# Fitting a helical minibinder to a MarR family regulator

This site on a MarR family transcriptional regulator sets a small nonpolar patch among acidic side chains, much of it along one helix. A binder has to cover the hydrocarbon while accommodating nearby carboxylates, which are costly to strip of water. All structures and effects described here are computed predictions, and real binding may differ.

Target sequence: MEEKREITTLNRTPVFAWLRMARIVQKVQYDANKQLRPWNLTLAQFDVLAQVGTTEGMTQQELAASLLVTKGNISQLLDKMELAGLLVRKQEKGRAFRIYLTEEGLTLFAEVVPAHEDFIMQQFLTLSSQEQAQLLSILRKLDHALKS

Starting binder, 68 residues: PSRRELRLARRLERAMESAGPEARRRFRRLFRRFMRATSPEERAALLKEMKRAYVAAMRELSREFLRE

Backbone model:
């Protein structure tokens, strides 16, 4: 009895929770790309800008891992952003390239990141402060349990 | 200061509310100097310092997030 895990009543709550989270992410990402248009940034470029701006000297591999994207996808983003003058890749002899924002990149960071944070906060206004805190706590627990 | 400069400075000030007390105090000193600046060059330099203070605060917050 105790050895057999029963699934006679299928608990679909996790499936519905997943579907809701996926839709929320899609909705917010769609609007985030529109919110970023005045700065000529896609959301993917914003993610790179924000991550490189807050963590100096990441390798391309570390950045790809942090953003949960493939090395090929991150390479294309970095090429475009370096051409636009927002970041540089620097190599120490015999080592992988490390990524830094330029002065122009840091200027853009300080303009776009606070505006984007305001946009994100606005998406959560239908939730009370208590609900926001509870949501973050639950999401942290799940996030820490999942491998990345 | 121009309307654009003031809007950015105010946005940075709000964003700095989540920073530590010393970072907020330093930022407020920069903000007051920015508001009192007598030349466009001085205002631009102070705004640049305010942007750098913001970047430093965000780096500190990011490090705290990763430790959690």

The binder presents its first and third helices to the site. Each mutant is made from, and compared with, the best binder so far, called the template.

## Tyr54 to Leu

Tyr54, on the binder's third helix, lies against the target's nonpolar patch of Phe109, Ala110 and Pro114. Leucine here is predicted to weaken binding greatly. No reliable complex emerges, probably because leucine cannot span the surface that the ring covers.

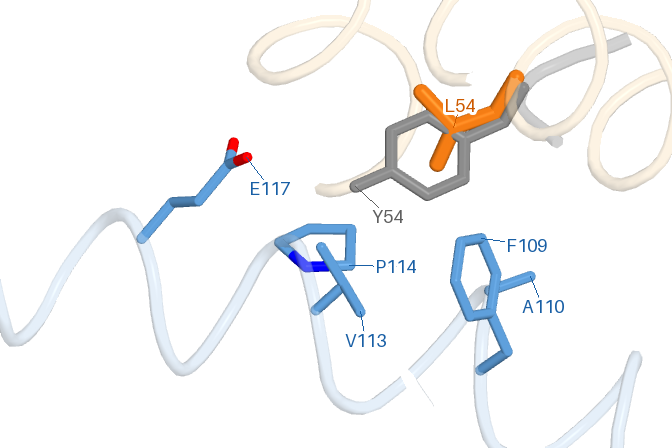
Tyr54 to Leu, with the old side chain gray, the new one orange, and target Phe109, Ala110, Val113, Pro114 and Glu117 blue. In every panel, a dashed line is a polar contact in that particular model; a bond that most other predictions lack is treated as absent in the text.

## Tyr54 to Ile

Isoleucine puts a β-branched side chain in place of the same ring. Predicted binding again weakens sharply, and the binder's placement is uncertain. Hydrophobicity alone seems insufficient for this patch.

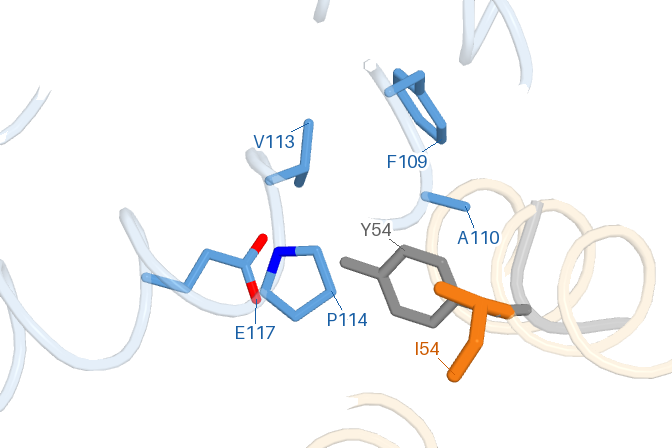
Tyr54 to Ile beside target Phe109, Ala110 and Pro114.

## Ala15 to Ser

Ala15, on the binder's first helix, just grazes target Pro114. Serine leaves predicted binding about the same. Its hydroxyl hydrogen-bonds to target Glu117, perhaps only repaying the cost of displacing water.

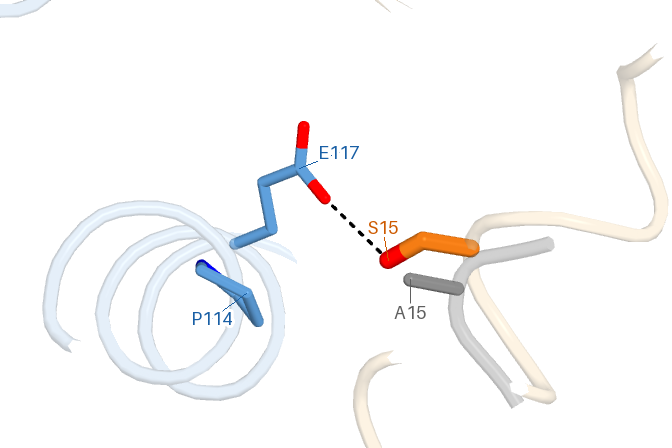
Ala15 to Ser near target Pro114 and Glu117.

## Lys51 to Leu

On the third helix, binder Lys51 rests against target Thr107 and Ala110 and forms a salt bridge with Glu111. Leucine is predicted to weaken binding severely. With no dependable complex to inspect, either the lost charge or the new shape could be responsible.

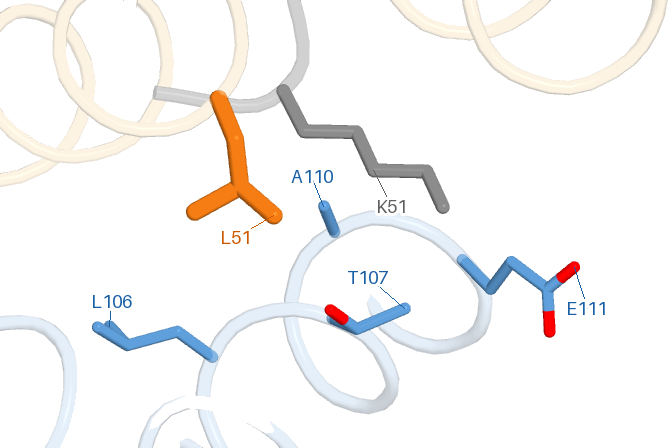
Lys51 to Leu among target Leu106, Thr107, Ala110 and Glu111.

## Leu12 to Val

Leu12, on the binder's first helix, brushes target Ala110 and Pro114. Shortening it to valine weakens predicted binding. Only a glancing contact with Ala110 remains, so reach may matter here.

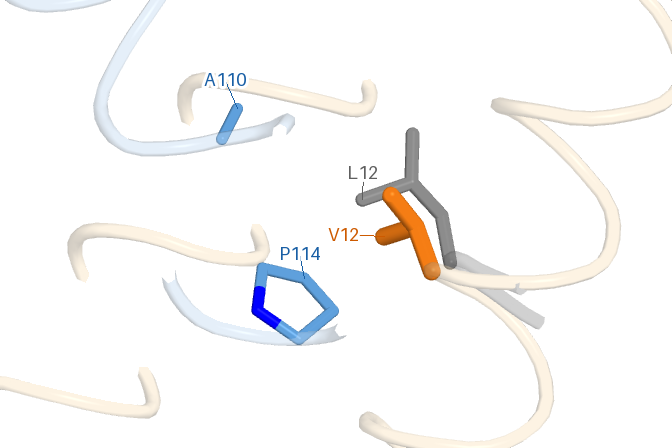
Leu12 to Val opposite target Ala110 and Pro114.

## Leu12 to Phe

Phenylalanine brings a larger, flat side chain to the same lightly contacting position. This mutant is expected to bind far more weakly and has no well-defined placement. The ring may crowd the target or the binder's own helices.

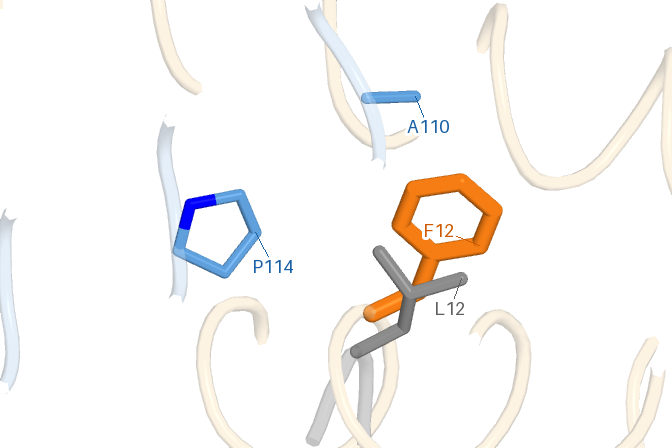
Leu12 to Phe opposite target Ala110 and Pro114.

## Arg11 to Phe

Binder Arg11 extends from the first helix across target Pro114 and Ala115 to pair with Asp118. Phenylalanine is predicted to weaken binding greatly. The complex becomes uncertain, perhaps because a rigid, uncharged ring suits this acidic edge poorly.

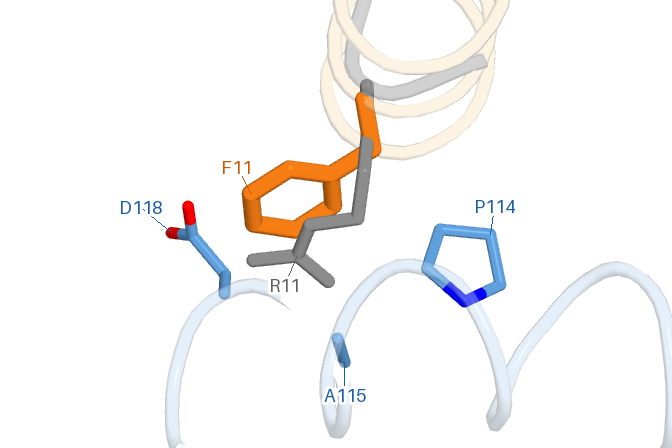
Arg11 to Phe near target Pro114, Ala115 and Asp118.

## Arg52 to His

Arg52, on the binder's third helix, forms a salt bridge with target Glu103. Histidine is predicted to strengthen binding, and this mutant becomes the template. His52 holds Glu103 through a hydrogen bond, possibly with less flexibility to give up than arginine has.

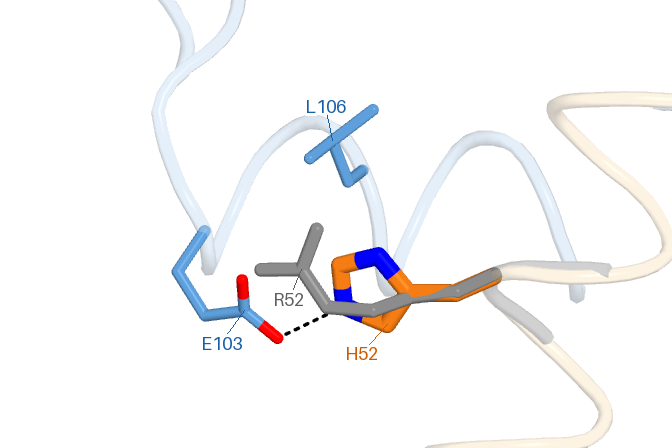
Arg52 to His beside target Glu103 and Leu106.

## Tyr54 to Leu and Glu68 to Gln

Binder Tyr54 covers the nonpolar patch, while the C-terminal Glu68 pairs with target Arg140. Substituting both weakens predicted binding drastically, leaving no trustworthy complex. Leu54 did as much alone on the earlier template, so little can be inferred about Gln68.

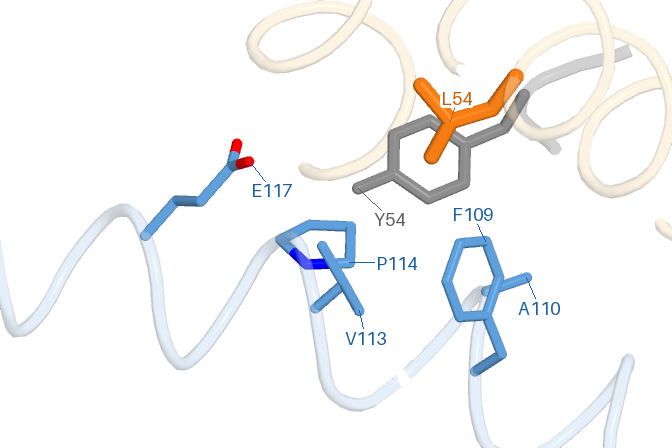
Tyr54 to Leu facing target Phe109, Ala110 and Pro114.

## Arg59 to Leu

From the third helix, binder Arg59 hydrogen-bonds to the backbone of target Gly53, lies against Thr54 and Glu56, and pairs with the Glu56 carboxylate. With leucine, modelled binding is far weaker and the placement unresolved. The likely cause is that leucine can make neither polar interaction.

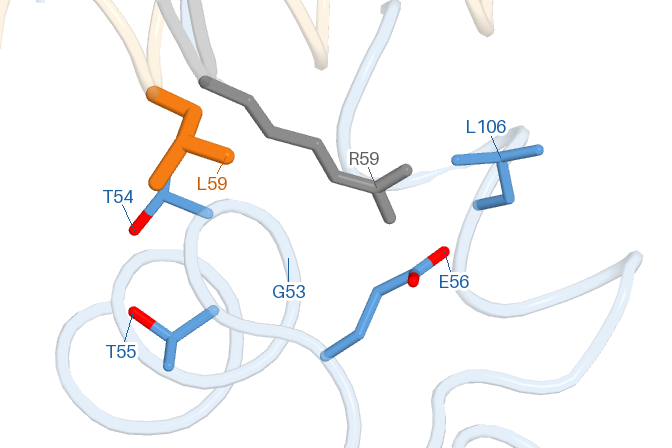
Arg59 to Leu near target Gly53, Thr54 and Glu56.

## Arg11 to Ser and Arg59 to Met

These binder arginines pair with target Asp118 and Glu56, respectively. The double substitution is predicted to weaken binding greatly, and no clear arrangement emerges. Methionine has length but lacks arginine's charge and hydrogen-bond donors, although its effect cannot be separated from that of Ser11.

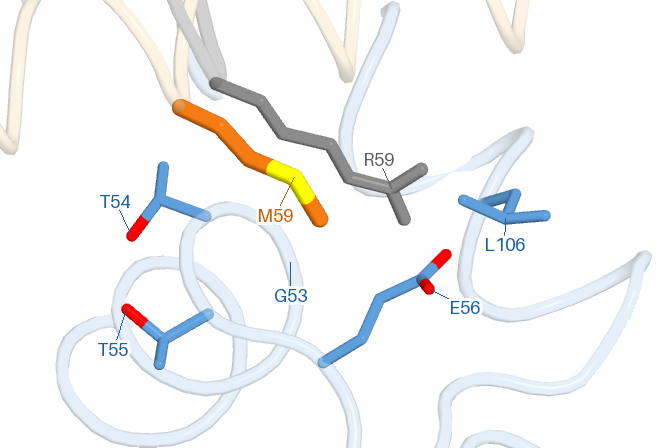
Arg59 to Met near target Gly53, Thr54 and Glu56.

## Ser62 to Leu

Ser62, late in the binder's third helix, skims target Thr54 and Thr55. Leucine brings a large predicted weakening. It only grazes Thr54, and although binder Leu12 and Ala15 settle onto the nonpolar patch, salt bridges vanish from binder Arg11 and Arg14 to target Asp118 and from binder Lys48 to target Glu103. The added bulk may shift the whole binder.

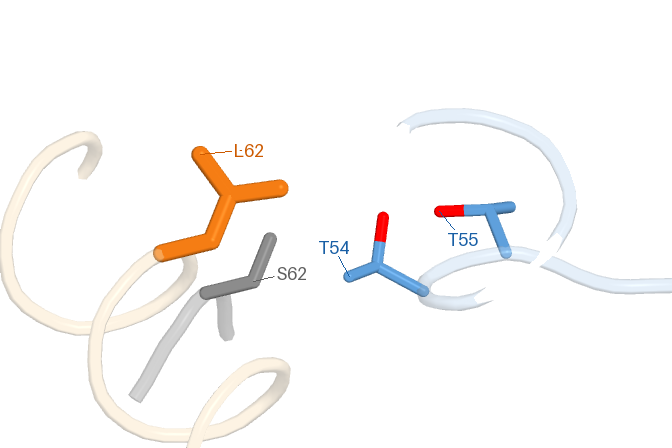
Ser62 to Leu beside target Thr54 and Thr55.

## Lys51 to Ile

Binder Lys51 still contacts target Thr107 and Ala110 and pairs with Glu111. Isoleucine is predicted to strengthen binding and joins His52 in the template. It retains Thr107 and Ala110 and adds target Leu106. Elsewhere, binder Ser62 settles against target Thr54 and binder Glu68 gains a backbone hydrogen bond with target His144, while binder Arg11 and Lys48 lose their salt bridges.

The charge at position 51 thus appears dispensable here. The contrast with leucine may reflect isoleucine's branching, though leucine was tried before His52 was present.

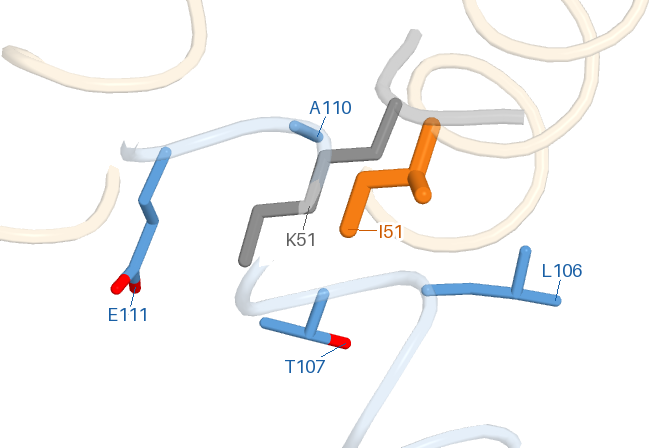
Lys51 to Ile among target Leu106, Thr107, Ala110 and Glu111.

## Leu66 to Arg and Glu68 to Asp

Near the binder's C terminus, Leu66 has no lasting target contact, and Glu68 makes its backbone hydrogen bond with target His144. Together the substitutions strengthen predicted binding, and both enter the template. Arg66 hydrogen-bonds to target Thr55, while Asp68 keeps the His144 bond and lies against target Arg140 in a salt bridge. Either or both may help secure this end.

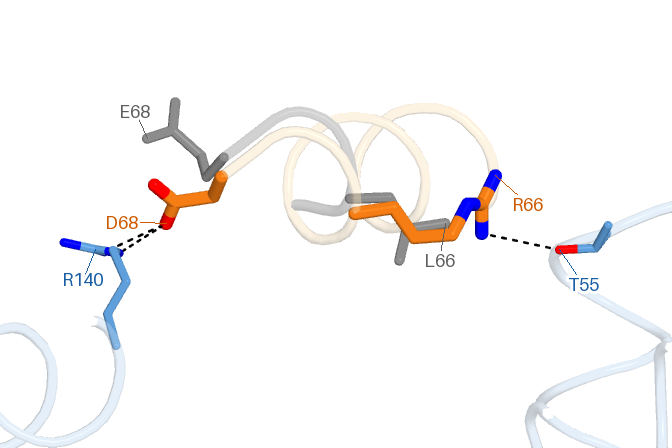
Leu66 to Arg and Glu68 to Asp with target Thr55 and Arg140.

## Arg11 to Ala

Binder Arg11 now leans on target Pro114 without pairing with Asp118. Trimming it to alanine leaves predicted binding essentially unchanged, although the contact disappears. Arginine seems unnecessary in this template, so phenylalanine's earlier effect may have come from its bulk or from the salt bridge it then removed.

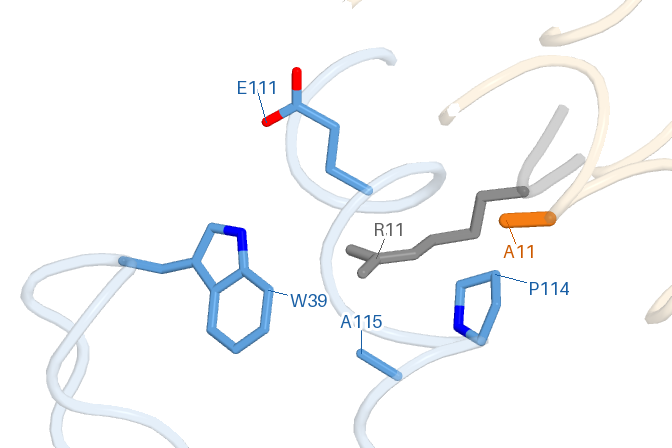
Arg11 to Ala near target Trp39, Glu111, Pro114 and Ala115.

## Leu12 to Asn and Ser62 to Thr

Binder Leu12 and Ser62 sit against target Ala110 and Thr54, respectively. This pair of substitutions is predicted to weaken binding. Asn12 hydrogen-bonds to the Ala110 backbone, Thr62 keeps the Thr54 contact, and binder Arg14 pairs with target Asp118. Lost nonpolar packing may outweigh these gains, but neither substitution is tested alone.

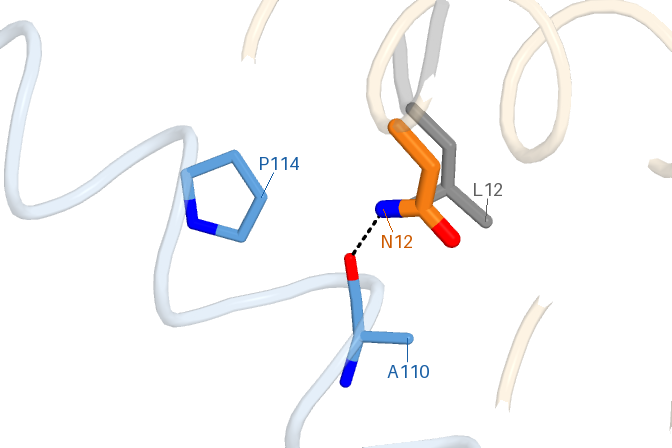
Leu12 to Asn opposite target Ala110 and Pro114.

## Lys48 to Arg and Ser62 to Leu

On the binder's third helix, Lys48 rests on target Glu103 and Ser62 on target Thr54. Computed binding weakens in this mutant. Arg48 scarcely reaches Glu103, while Leu62 maintains the Thr54 contact. Binder Arg11 gains target Ala115, but binder Ala15 and Met58 leave the nonpolar patch. This fits the earlier suggestion that Leu62 shifts the binder, though Arg48 may contribute.

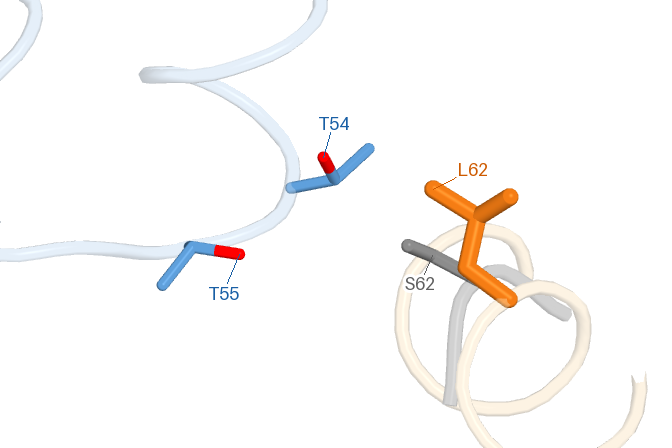
Ser62 to Leu next to target Thr54 and Thr55.

## Lys48 to Tyr

Here binder Lys48, lying against target Glu103, is substituted alone. Tyrosine is predicted to weaken binding. It keeps that contact and adds a hydrogen bond to the Glu103 backbone, so the contacts do not explain the result. Losing positive charge near an acidic surface is one possibility.

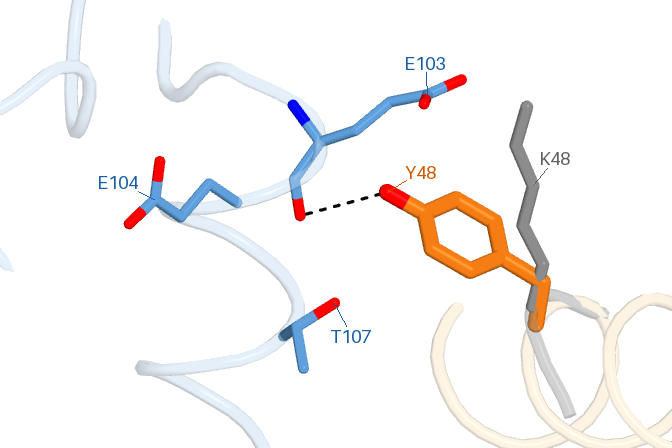
Lys48 to Tyr near target Glu103, Glu104 and Thr107.

## Ala15 to Ser

In the current template, binder Ala15 sits against target Pro114. Serine makes no appreciable difference to predicted binding. It touches the proline only lightly, suggesting that either small residue is tolerated.

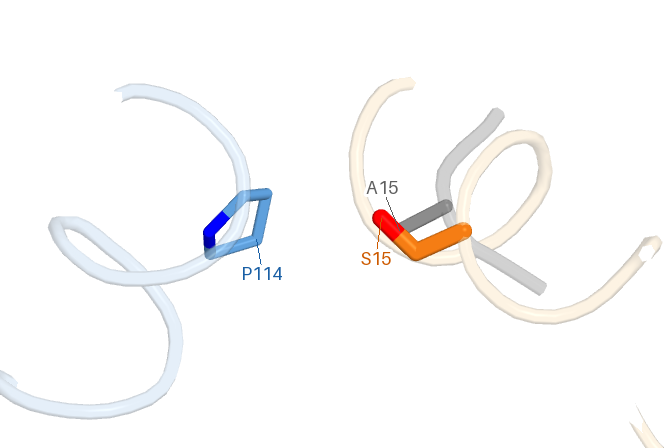
Ala15 to Ser beside target Pro114.

## The resulting design and what the target favors

The best design combines Lys51 to Ile, Arg52 to His, Leu66 to Arg and Glu68 to Asp. It is predicted to bind far more strongly than the starting binder, with a confidently modelled interface.

Final sequence: PSRRELRLARRLERAMESAGPEARRRFRRLFRRFMRATSPEERAALLKEMIHAYVAAMRELSREFRRD

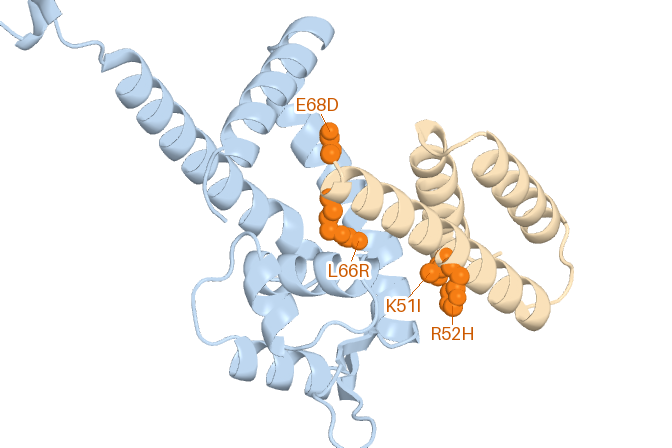
The final complex, with the target pale blue, the binder pale orange and the substituted side chains as orange spheres.

The predictions favor a nonpolar face on the binder's third helix, where Ile51, Tyr54, Val55 and Met58 cover target Leu106, Phe109, Ala110 and Pro114. Position 54 appears to need its ring, while Val55 and Met58 are supported by their contacts alone. Polar partners flank this face: binder His52 for target Glu103 and, especially, binder Arg59 for target Gly53 and Glu56. Binder Arg66 and Asp68, favored as a pair, extend the interface to target Thr55 and Arg140.

At the binder's margins, the predictions favor keeping leucine at 12, lysine at 48 and a small serine at 62, while tolerating alanine at 11 and serine at 15. They argue against aliphatic replacements at 54 or 59, phenylalanine at 11 or 12, and leucine at 62 or, at least in the starting binder, at 51. An added hydrogen bond does not reliably improve predicted binding, and side-chain shape seems to matter as much as polarity.